Designing a minibinder against a bS18 acetyltransferase

The target is the [ribosomal protein bS18]-alanine N-acetyltransferase from Helcococcus, or possibly one domain of it.

Target sequence: MSNREFVEIDEKYIDFLVEMEKDFQNPWPLEGFFLEMENEFTKSIGLCIDGILVGYMFYSEYLDEVNINHFVIDTKYRKKGYASEIMQELLKRINKKQLIYLEVRTDNIAAINLYKKFGLEIINTRKNYYTDGQDAYIMQRDRKEEL

Starting binder, 64 residues: MSERDKEIAQEAYVALQRVLRFGDIDTLEAEAREIFDEYAQDIEDVERFRRDFEGAFLAHYYNQ

The predicted pose of the binder on its target:
């Protein structure tokens, strides 16, 4: 049976992070990871399958706002539902009265579709947001009202 | 961080995030600096706040 575990991302995962970021369109430099690991309001969700880190998310909580700062799945482990598992774990950790925000490249159709499945909607387009001239969508999941 | 510093910092980060989402891209860095300067006046551990605030800005700046 596969052993799956959610972990906080710390320095022991650095080799995994460096390798996974090589294929990401918006890689964080190593210094960015250390700054976020030390930020008191920033948290992470790593997914390990049999001791192998297959993906991770960094998110921040400021008052009632949750910001997905970075979200990566190792290319070798894509299309196996691991991104959905990490999103589900995020939703378990946060309050339904919190908003979720993120930026995503407008050409990243797979990520946009994933976020829509989890209730996020496009609320703004930021022209030329990325250094290669690509636009970003700002996506939001609005807070949920009490039933 | 003290609980007071945490409360002030969270307001500063919300303000920062709104500038990142909706602000003028040509003045983004200047607006972020103005937010830092405004909130830092009430922060006890300014050195930690500066580092963390800069990190929060750079987390999204690398997408540019």
């Amino acid at each position: 049976m596969s052993n799956r575990e959610f972990v906080e991302i710390d320095e022991k995962y650095i080799d995994f992070l460096v390798e996974m970021e090589k294929d990401f369109q918006n890689p964080w430099p190593l210094e960015g990871f250390f700054l976020e690991m030390e930020n008191e309001f920033t948290k992470s969700i790593g997914l390990c399958i049999d001791g192998i880190l297959v993906g991770y998310m960094f998110y921040s909580e400021y008052l009632d706002e949750v910001n997905i700062n970075h979200f990566v799945i190792d290319t070798k482990y894509r299309k196996k539902g691991y991104a959905s598992e990490i999103m589900q774990e995020l939703l378990k950790r946060i309050n339904k009265k919190q908003l979720i925000y993120l930026e995503v490249r407008t050409d990243n159709i797979a990520a946009i579709n994933l976020y829509k499945k989890f209730g996020l909607e496009i609320i703004n387009t930021r022209k030329n947001y990325y250094t290669d001239g690509q636009d970003a969508y700002i996506m939001q999941r609005d807070r949920k009202e009490e039933l | 961080m003290s609980e007071r510093d945490k409360e002030i910092a969270q307001e500063a980060y919300v303000a920062l995030q709104r500038v990142l989402r909706f602000g003028d891209i040509d003045t983004l860095e200047a607006e972020a600096r103005e937010i830092f300067d405004e909130y830092a006046q009430d922060i006890e551990d300014v050195e930690r706040f500066r580092r963390d605030f800069e990190g929060a800005f750079l987390a999204h700046y690398y997408n540019q």

The target site includes a helix and neighboring loops from Asn26 to Phe41, the region from Glu61 to His70, strand residues Tyr101 and Ile138, and the stretch from Ile123 to Thr131. All structures and outcomes here are computed, not measured. Each trial makes substitutions in the best binder so far, called the parent sequence.

1. Problem: What do Y13F in helix 1 and R51E in helix 3 do? Solution: Predicted affinity is about unchanged, so the parent sequence stays. Binder Phe13 packs against target Phe41 and Tyr62 as tyrosine did, while binder Glu51 gives up arginine's salt bridge to target Glu38. Neither the hydroxyl nor that bridge appears essential.

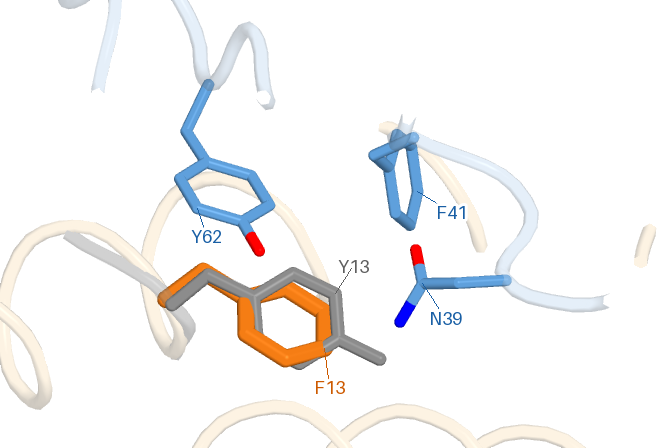
Y13F near target Asn39, Phe41 and Tyr62, with the old side chain gray, the new one orange and target residues blue. The close-ups each come from a single predicted structure, whose polar contacts are dashed; the text goes by what most predictions agree on, which may be fewer bonds.

2. Problem: How does the binder fare with R33Q in helix 2 and A59V in helix 3? Solution: It ranks higher and becomes the parent sequence. Binder position 33 has no lasting contact either way. Binder Val59 keeps alanine's contact with target Trp28 and also reaches Glu36, while binder Leu58 now meets target Leu35. Fuller packing may explain the gain, though neither substitution is tested alone.

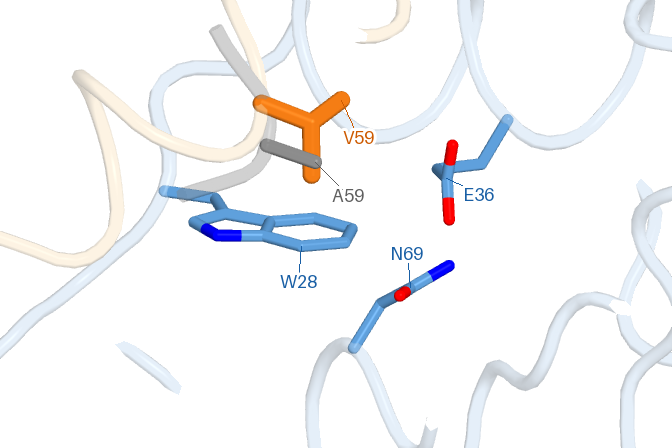
A59V with target Trp28, Glu36 and Asn69.

3. Problem: What follows from S2N near the N-terminus, plus A12G and L20F in helix 1? Solution: Predicted affinity rises, and all three are carried forward. Binder positions 2 and 12 stay clear of the target, and binder Phe20 keeps leucine's backbone hydrogen bond to target Arg126. These contacts do not explain the improvement.

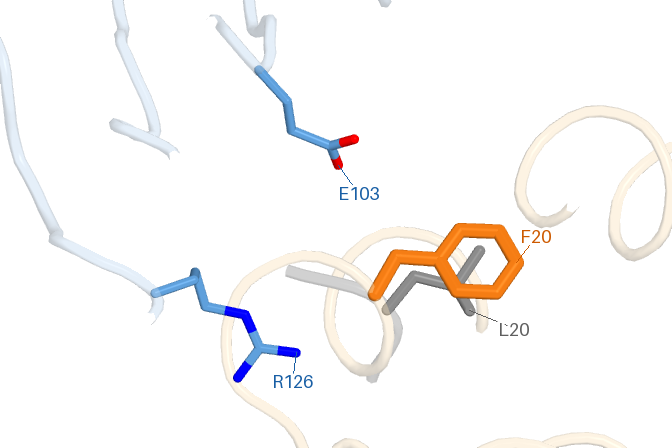
L20F with target Glu103 and Arg126.

4. Problem: What is the effect of Q10F and Q17E in helix 1, with R48M in helix 3? Solution: Predicted affinity falls sharply, and the set is dropped. Binder Phe10 retains glutamine's packing but cannot hydrogen-bond to the backbone of target Leu63. Binder Glu17 puts negative charge near target Glu103, and binder Met48 loses arginine's salt bridge to target Glu40. Any of these could contribute.

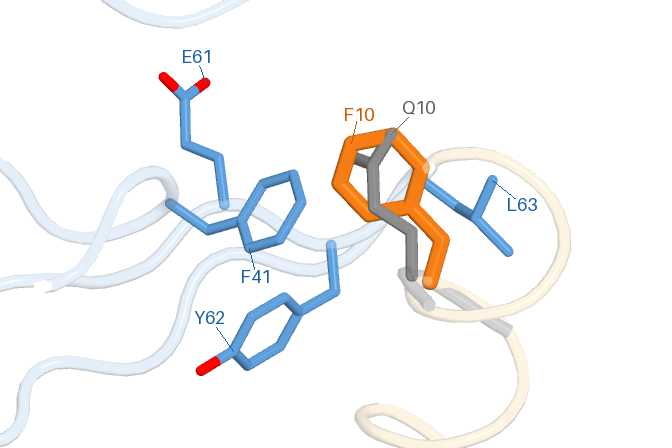
Q10F with target Phe41, Glu61, Tyr62 and Leu63.

5. Problem: How do M1S at the N-terminus and Q17T and R21E in helix 1 compare with the parent sequence? Solution: The variant ranks lower and is discarded. Binder Glu21 still packs on target Tyr101 and Ile138, but loses arginine's salt bridge to Glu65 and hydrogen bond to Asn67. Binder Thr17 bonds to target Asn67 instead, apparently without compensating. Binder position 1 only grazes the target either way.

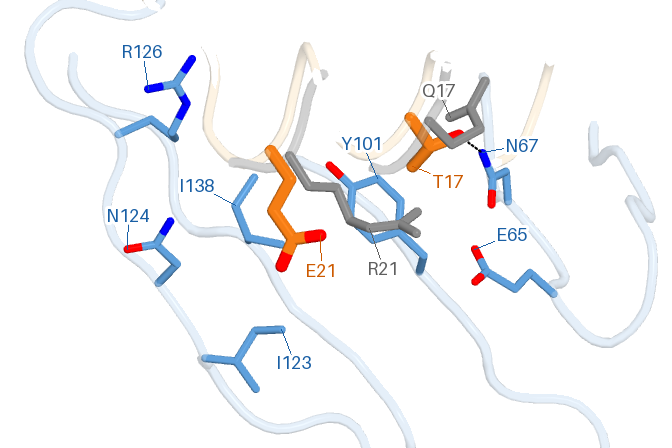
R21E and Q17T with target Glu65, Asn67, Tyr101, Arg126 and Ile138.

6. Problem: What happens with K6Q and Q10I in helix 1 and Y62L in helix 3? Solution: They are expected to reduce affinity greatly and are not kept. Binder Gln6 replaces a salt bridge to target Glu40 with a hydrogen bond. Binder Ile10 cannot bond to the target Leu63 backbone, and binder Leu62 lacks tyrosine's hydrogen bond to target Glu31. Packing largely persists, which points to the polar losses.

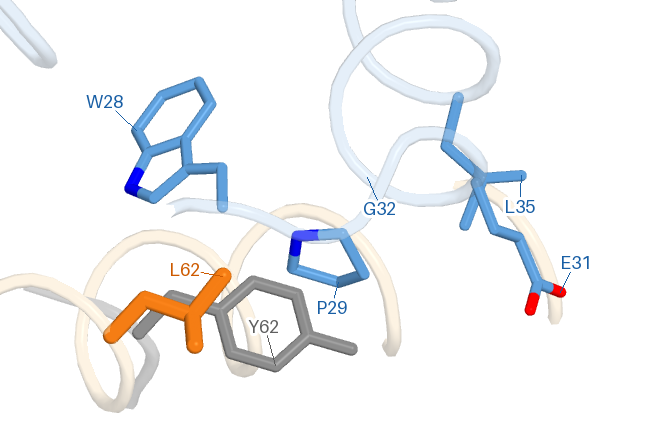
Y62L with target Trp28, Pro29, Glu31, Gly32 and Leu35.

7. Problem: Where do R18N in helix 1 and R51W and A56W in helix 3 leave the design? Solution: It ranks far lower, so the parent sequence stands. Binder Trp51 gains packing on target Leu35, and binder Trp56 bonds to target Tyr62. However, binder Asn18 loses the salt bridge to target Glu65, and binder Arg48 loses its bridge to target Glu40. The bulky rings may shift the fit.

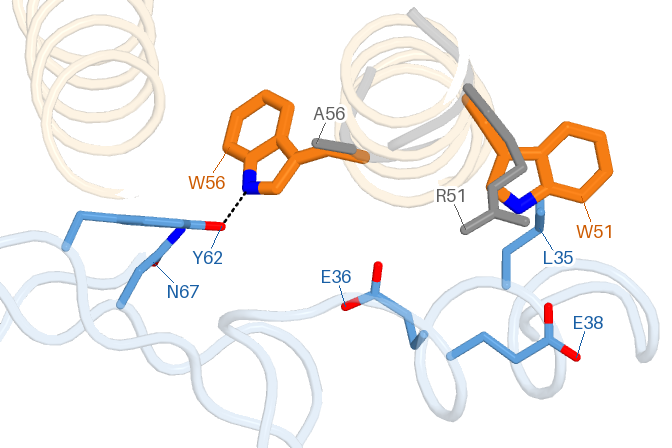
A56W and R51W with target Leu35, Glu36, Glu38, Tyr62 and Asn67.

8. Problem: What comes of M1Y at the N-terminus and F22I in helix 1? Solution: Predicted affinity falls, and both are set aside. Binder Tyr1 gains packing on target Phe41. Binder Phe22 lay against target Ile123 and Asn124, whereas isoleucine only brushes that region, and binder Arg21 loses its bond to target Asn67. A flat ring may cover this strand better.

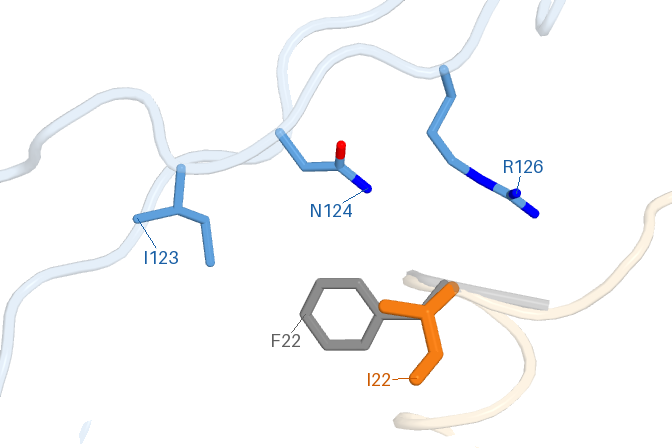
F22I with target Ile123, Asn124 and Arg126.

9. Problem: How does the design respond to E11N in helix 1, I25Y in the following loop and H60Q in helix 3? Solution: Its rank holds about level, and the parent sequence remains. Binder Tyr25 packs on target Arg126 and Tyr129, which isoleucine only skimmed. Binder Gln60 bonds to target Asn69 in place of histidine's partner, Tyr129, and binder Gln64 loses bonds nearby. Binder position 11 stays marginal. Gains and losses may cancel.

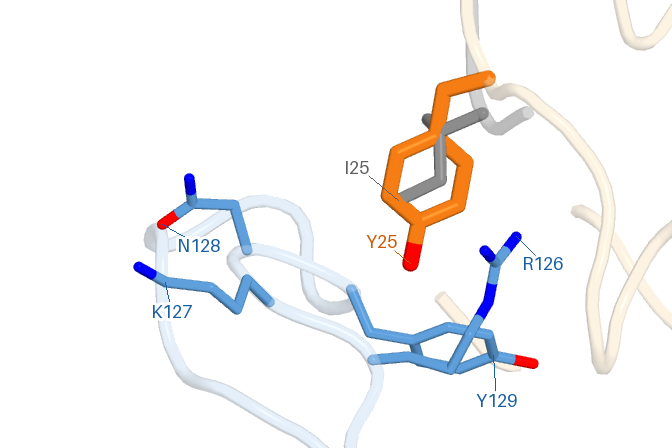
I25Y with target Arg126, Lys127, Asn128 and Tyr129.

10. Problem: What do Q10M and Y13F in helix 1 do alongside G55I in helix 3? Solution: The combination is expected to reduce affinity and is dropped. Binder Phe13 packs as before, but binder Met10 forfeits the hydrogen bond to the target Leu63 backbone. Binder Ile55 reaches target Leu35 while binder Leu58 and Val59 lose it, so the added bulk may merely displace existing packing.

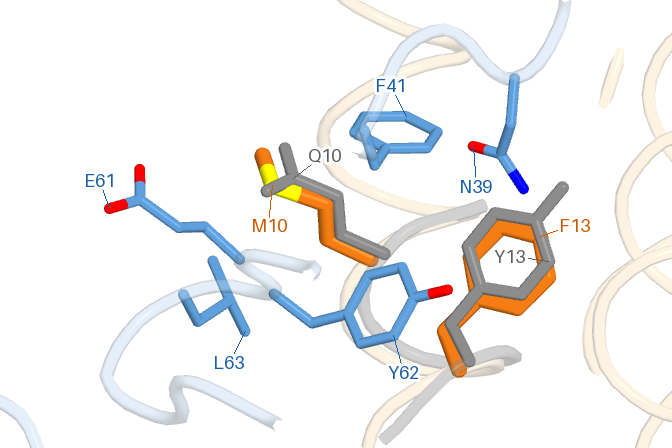
Q10M and Y13F with target Phe41, Glu61, Tyr62 and Leu63.

11. Problem: What is the result of V14L in helix 1 with L58F and Y62P in helix 3? Solution: The variant ranks lower and is not kept. Binder Leu14 keeps valine's partners, and binder Phe58 adds target Pro29. Binder Pro62 abandons target Pro29, Glu31 and Gly32 for Tyr129 and Thr131, while binder His60 loses target Tyr129. Proline, lacking a backbone NH, may distort the helix end.

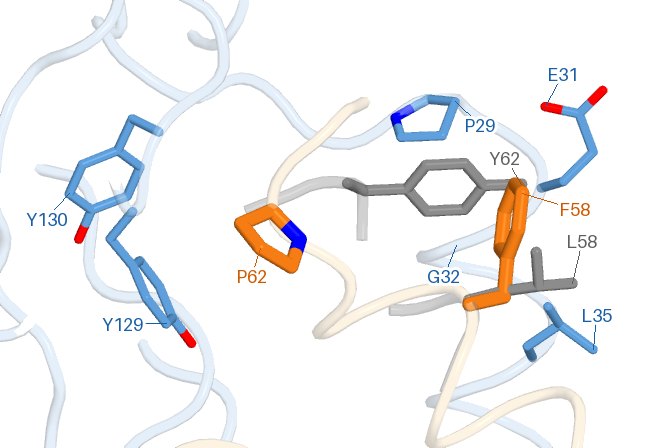
Y62P and L58F with target Pro29, Glu31, Leu35 and Tyr129, the old binder laid onto the new pose.

12. Problem: How do Y13L and Q17T in helix 1 and D52S in helix 3 fare? Solution: Predicted affinity stays about the same, as does the parent sequence. Binder Leu13 keeps the packing on target Phe41 and Tyr62, suggesting that a ring is unnecessary. Binder Thr17 holds target Tyr62 but loses Asn67. Binder Ser52 adds a backbone bond to target Asn39 and packing on Phe41, with no net benefit.

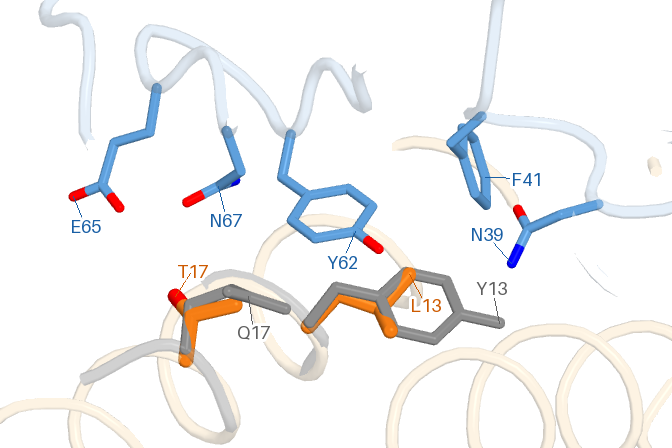
Y13L and Q17T with target Phe41, Tyr62, Glu65 and Asn67.

13. Problem: What follows from Y13R in helix 1 with R51E and Y62F in helix 3? Solution: Predicted affinity falls steeply, and none is retained. Binder Arg13 leaves target Phe41 and Tyr62 for a salt bridge with Glu36. Binder Phe62 loses both the bond to target Glu31 and the packing on Pro29 and Gly32, while binder Glu51 makes little contact. Binder Gln10 also loses its hydrogen bond, suggesting a wider rearrangement.

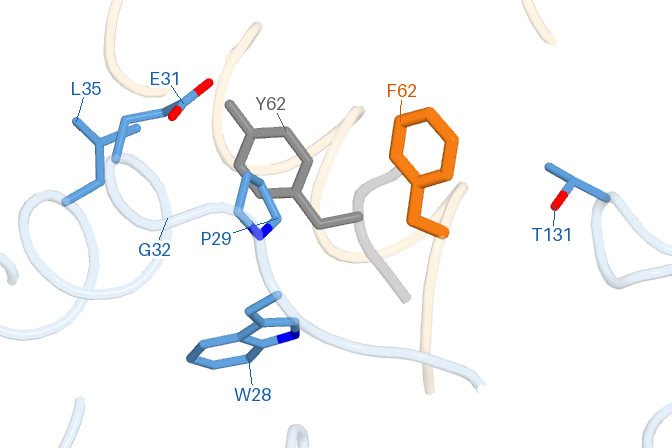
Y62F with target Trp28, Pro29, Glu31 and Gly32.

14. Problem: What happens with R21L in helix 1 and V59Y and Y62Q in helix 3? Solution: The design ranks much lower and is discarded. Binder Leu21 preserves packing on target Tyr101 and Ile138 but cannot reproduce arginine's bonds to Glu65 and Asn67. Binder Tyr59 trades target Leu35 and Glu36 for Asn69, and binder Gln62 is left with only glancing contacts. Both helices lose polar anchors, a plausible cause.

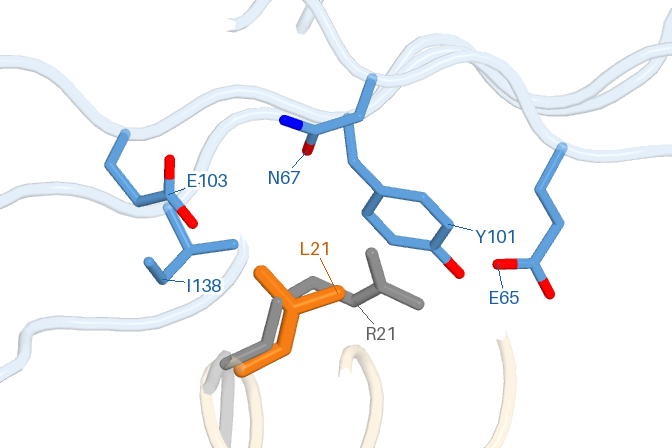
R21L with target Glu65, Asn67, Tyr101 and Ile138.

15. Problem: What do K6R and R21F in helix 1 do together with G23S in the following loop? Solution: A large loss of affinity is expected, so the parent sequence stays. Binder Arg6 keeps the salt bridge to target Glu40, and binder Ser23 keeps the backbone bond to target Arg126. Binder Phe21 still packs but loses target Glu65 and Asn67, again suggesting that packing cannot replace arginine's charged tip. Binder His60 also loses target Tyr129.

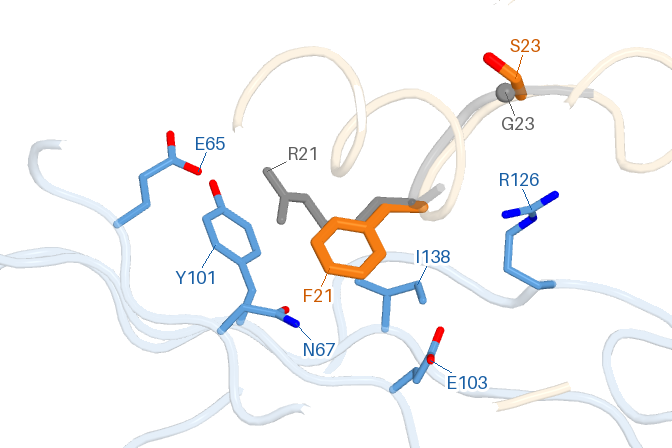
R21F and G23S with target Glu65, Asn67, Tyr101, Arg126 and Ile138.

16. Problem: What is the effect of Y13M in helix 1, I25M in the following loop and L58K in helix 3? Solution: They are expected to enhance affinity and are carried forward. Binder Met13 keeps target Tyr62 but releases Phe41. Binder Met25 packs on target Tyr129, which isoleucine only skimmed. Binder Lys58 keeps leucine's packing on target Leu35 and adds a salt bridge to Glu31. A long chain with a positive tip may suit this spot, though the credit cannot be divided.

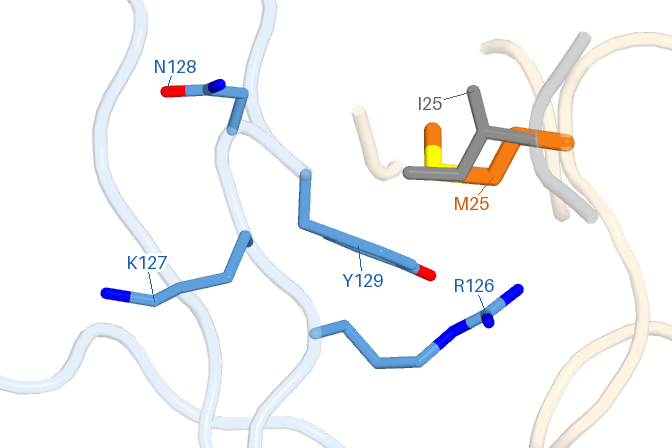
I25M with target Arg126, Lys127, Asn128 and Tyr129.

The best design combines trials 2, 3 and 16. It ranks far higher than the starting binder, and its interface is predicted with confidence.

Final sequence: MNERDKEIAQEGMVALQRVFRFGDMDTLEAEAQEIFDEYAQDIEDVERFRRDFEGAFKVHYYNQ

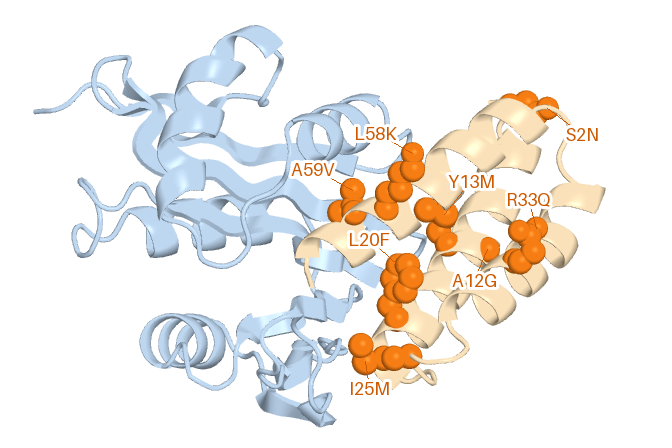
The final complex, with the target pale blue, the binder pale orange and side chains that differ from the start as orange spheres.

Because substitutions come in groups, preferences at single positions are inferences. The predictions favor positive binder residues opposite the target's acids: Lys6 and Arg48 at Glu40, Arg18 and Arg21 at Glu65, and Lys58 at Glu31. They also favor binder Gln10 bonding to the target Leu63 backbone, and binder Tyr62 bonding to target Glu31 while covering Pro29 and Gly32. Every variant replacing binder Gln10, Arg21 or Tyr62 ranks lower.

For packing, the predictions favor an uncharged, largely nonpolar residue at binder position 13 against target Tyr62, binder Phe22 on target Ile123 and Asn124, binder Met25 on target Tyr129, and binder Val59 among target Trp28, Leu35 and Glu36. They argue against trading polar anchors for hydrophobic bulk, placing acids at binder positions 17 and 21, and crowding positions 55 and 56.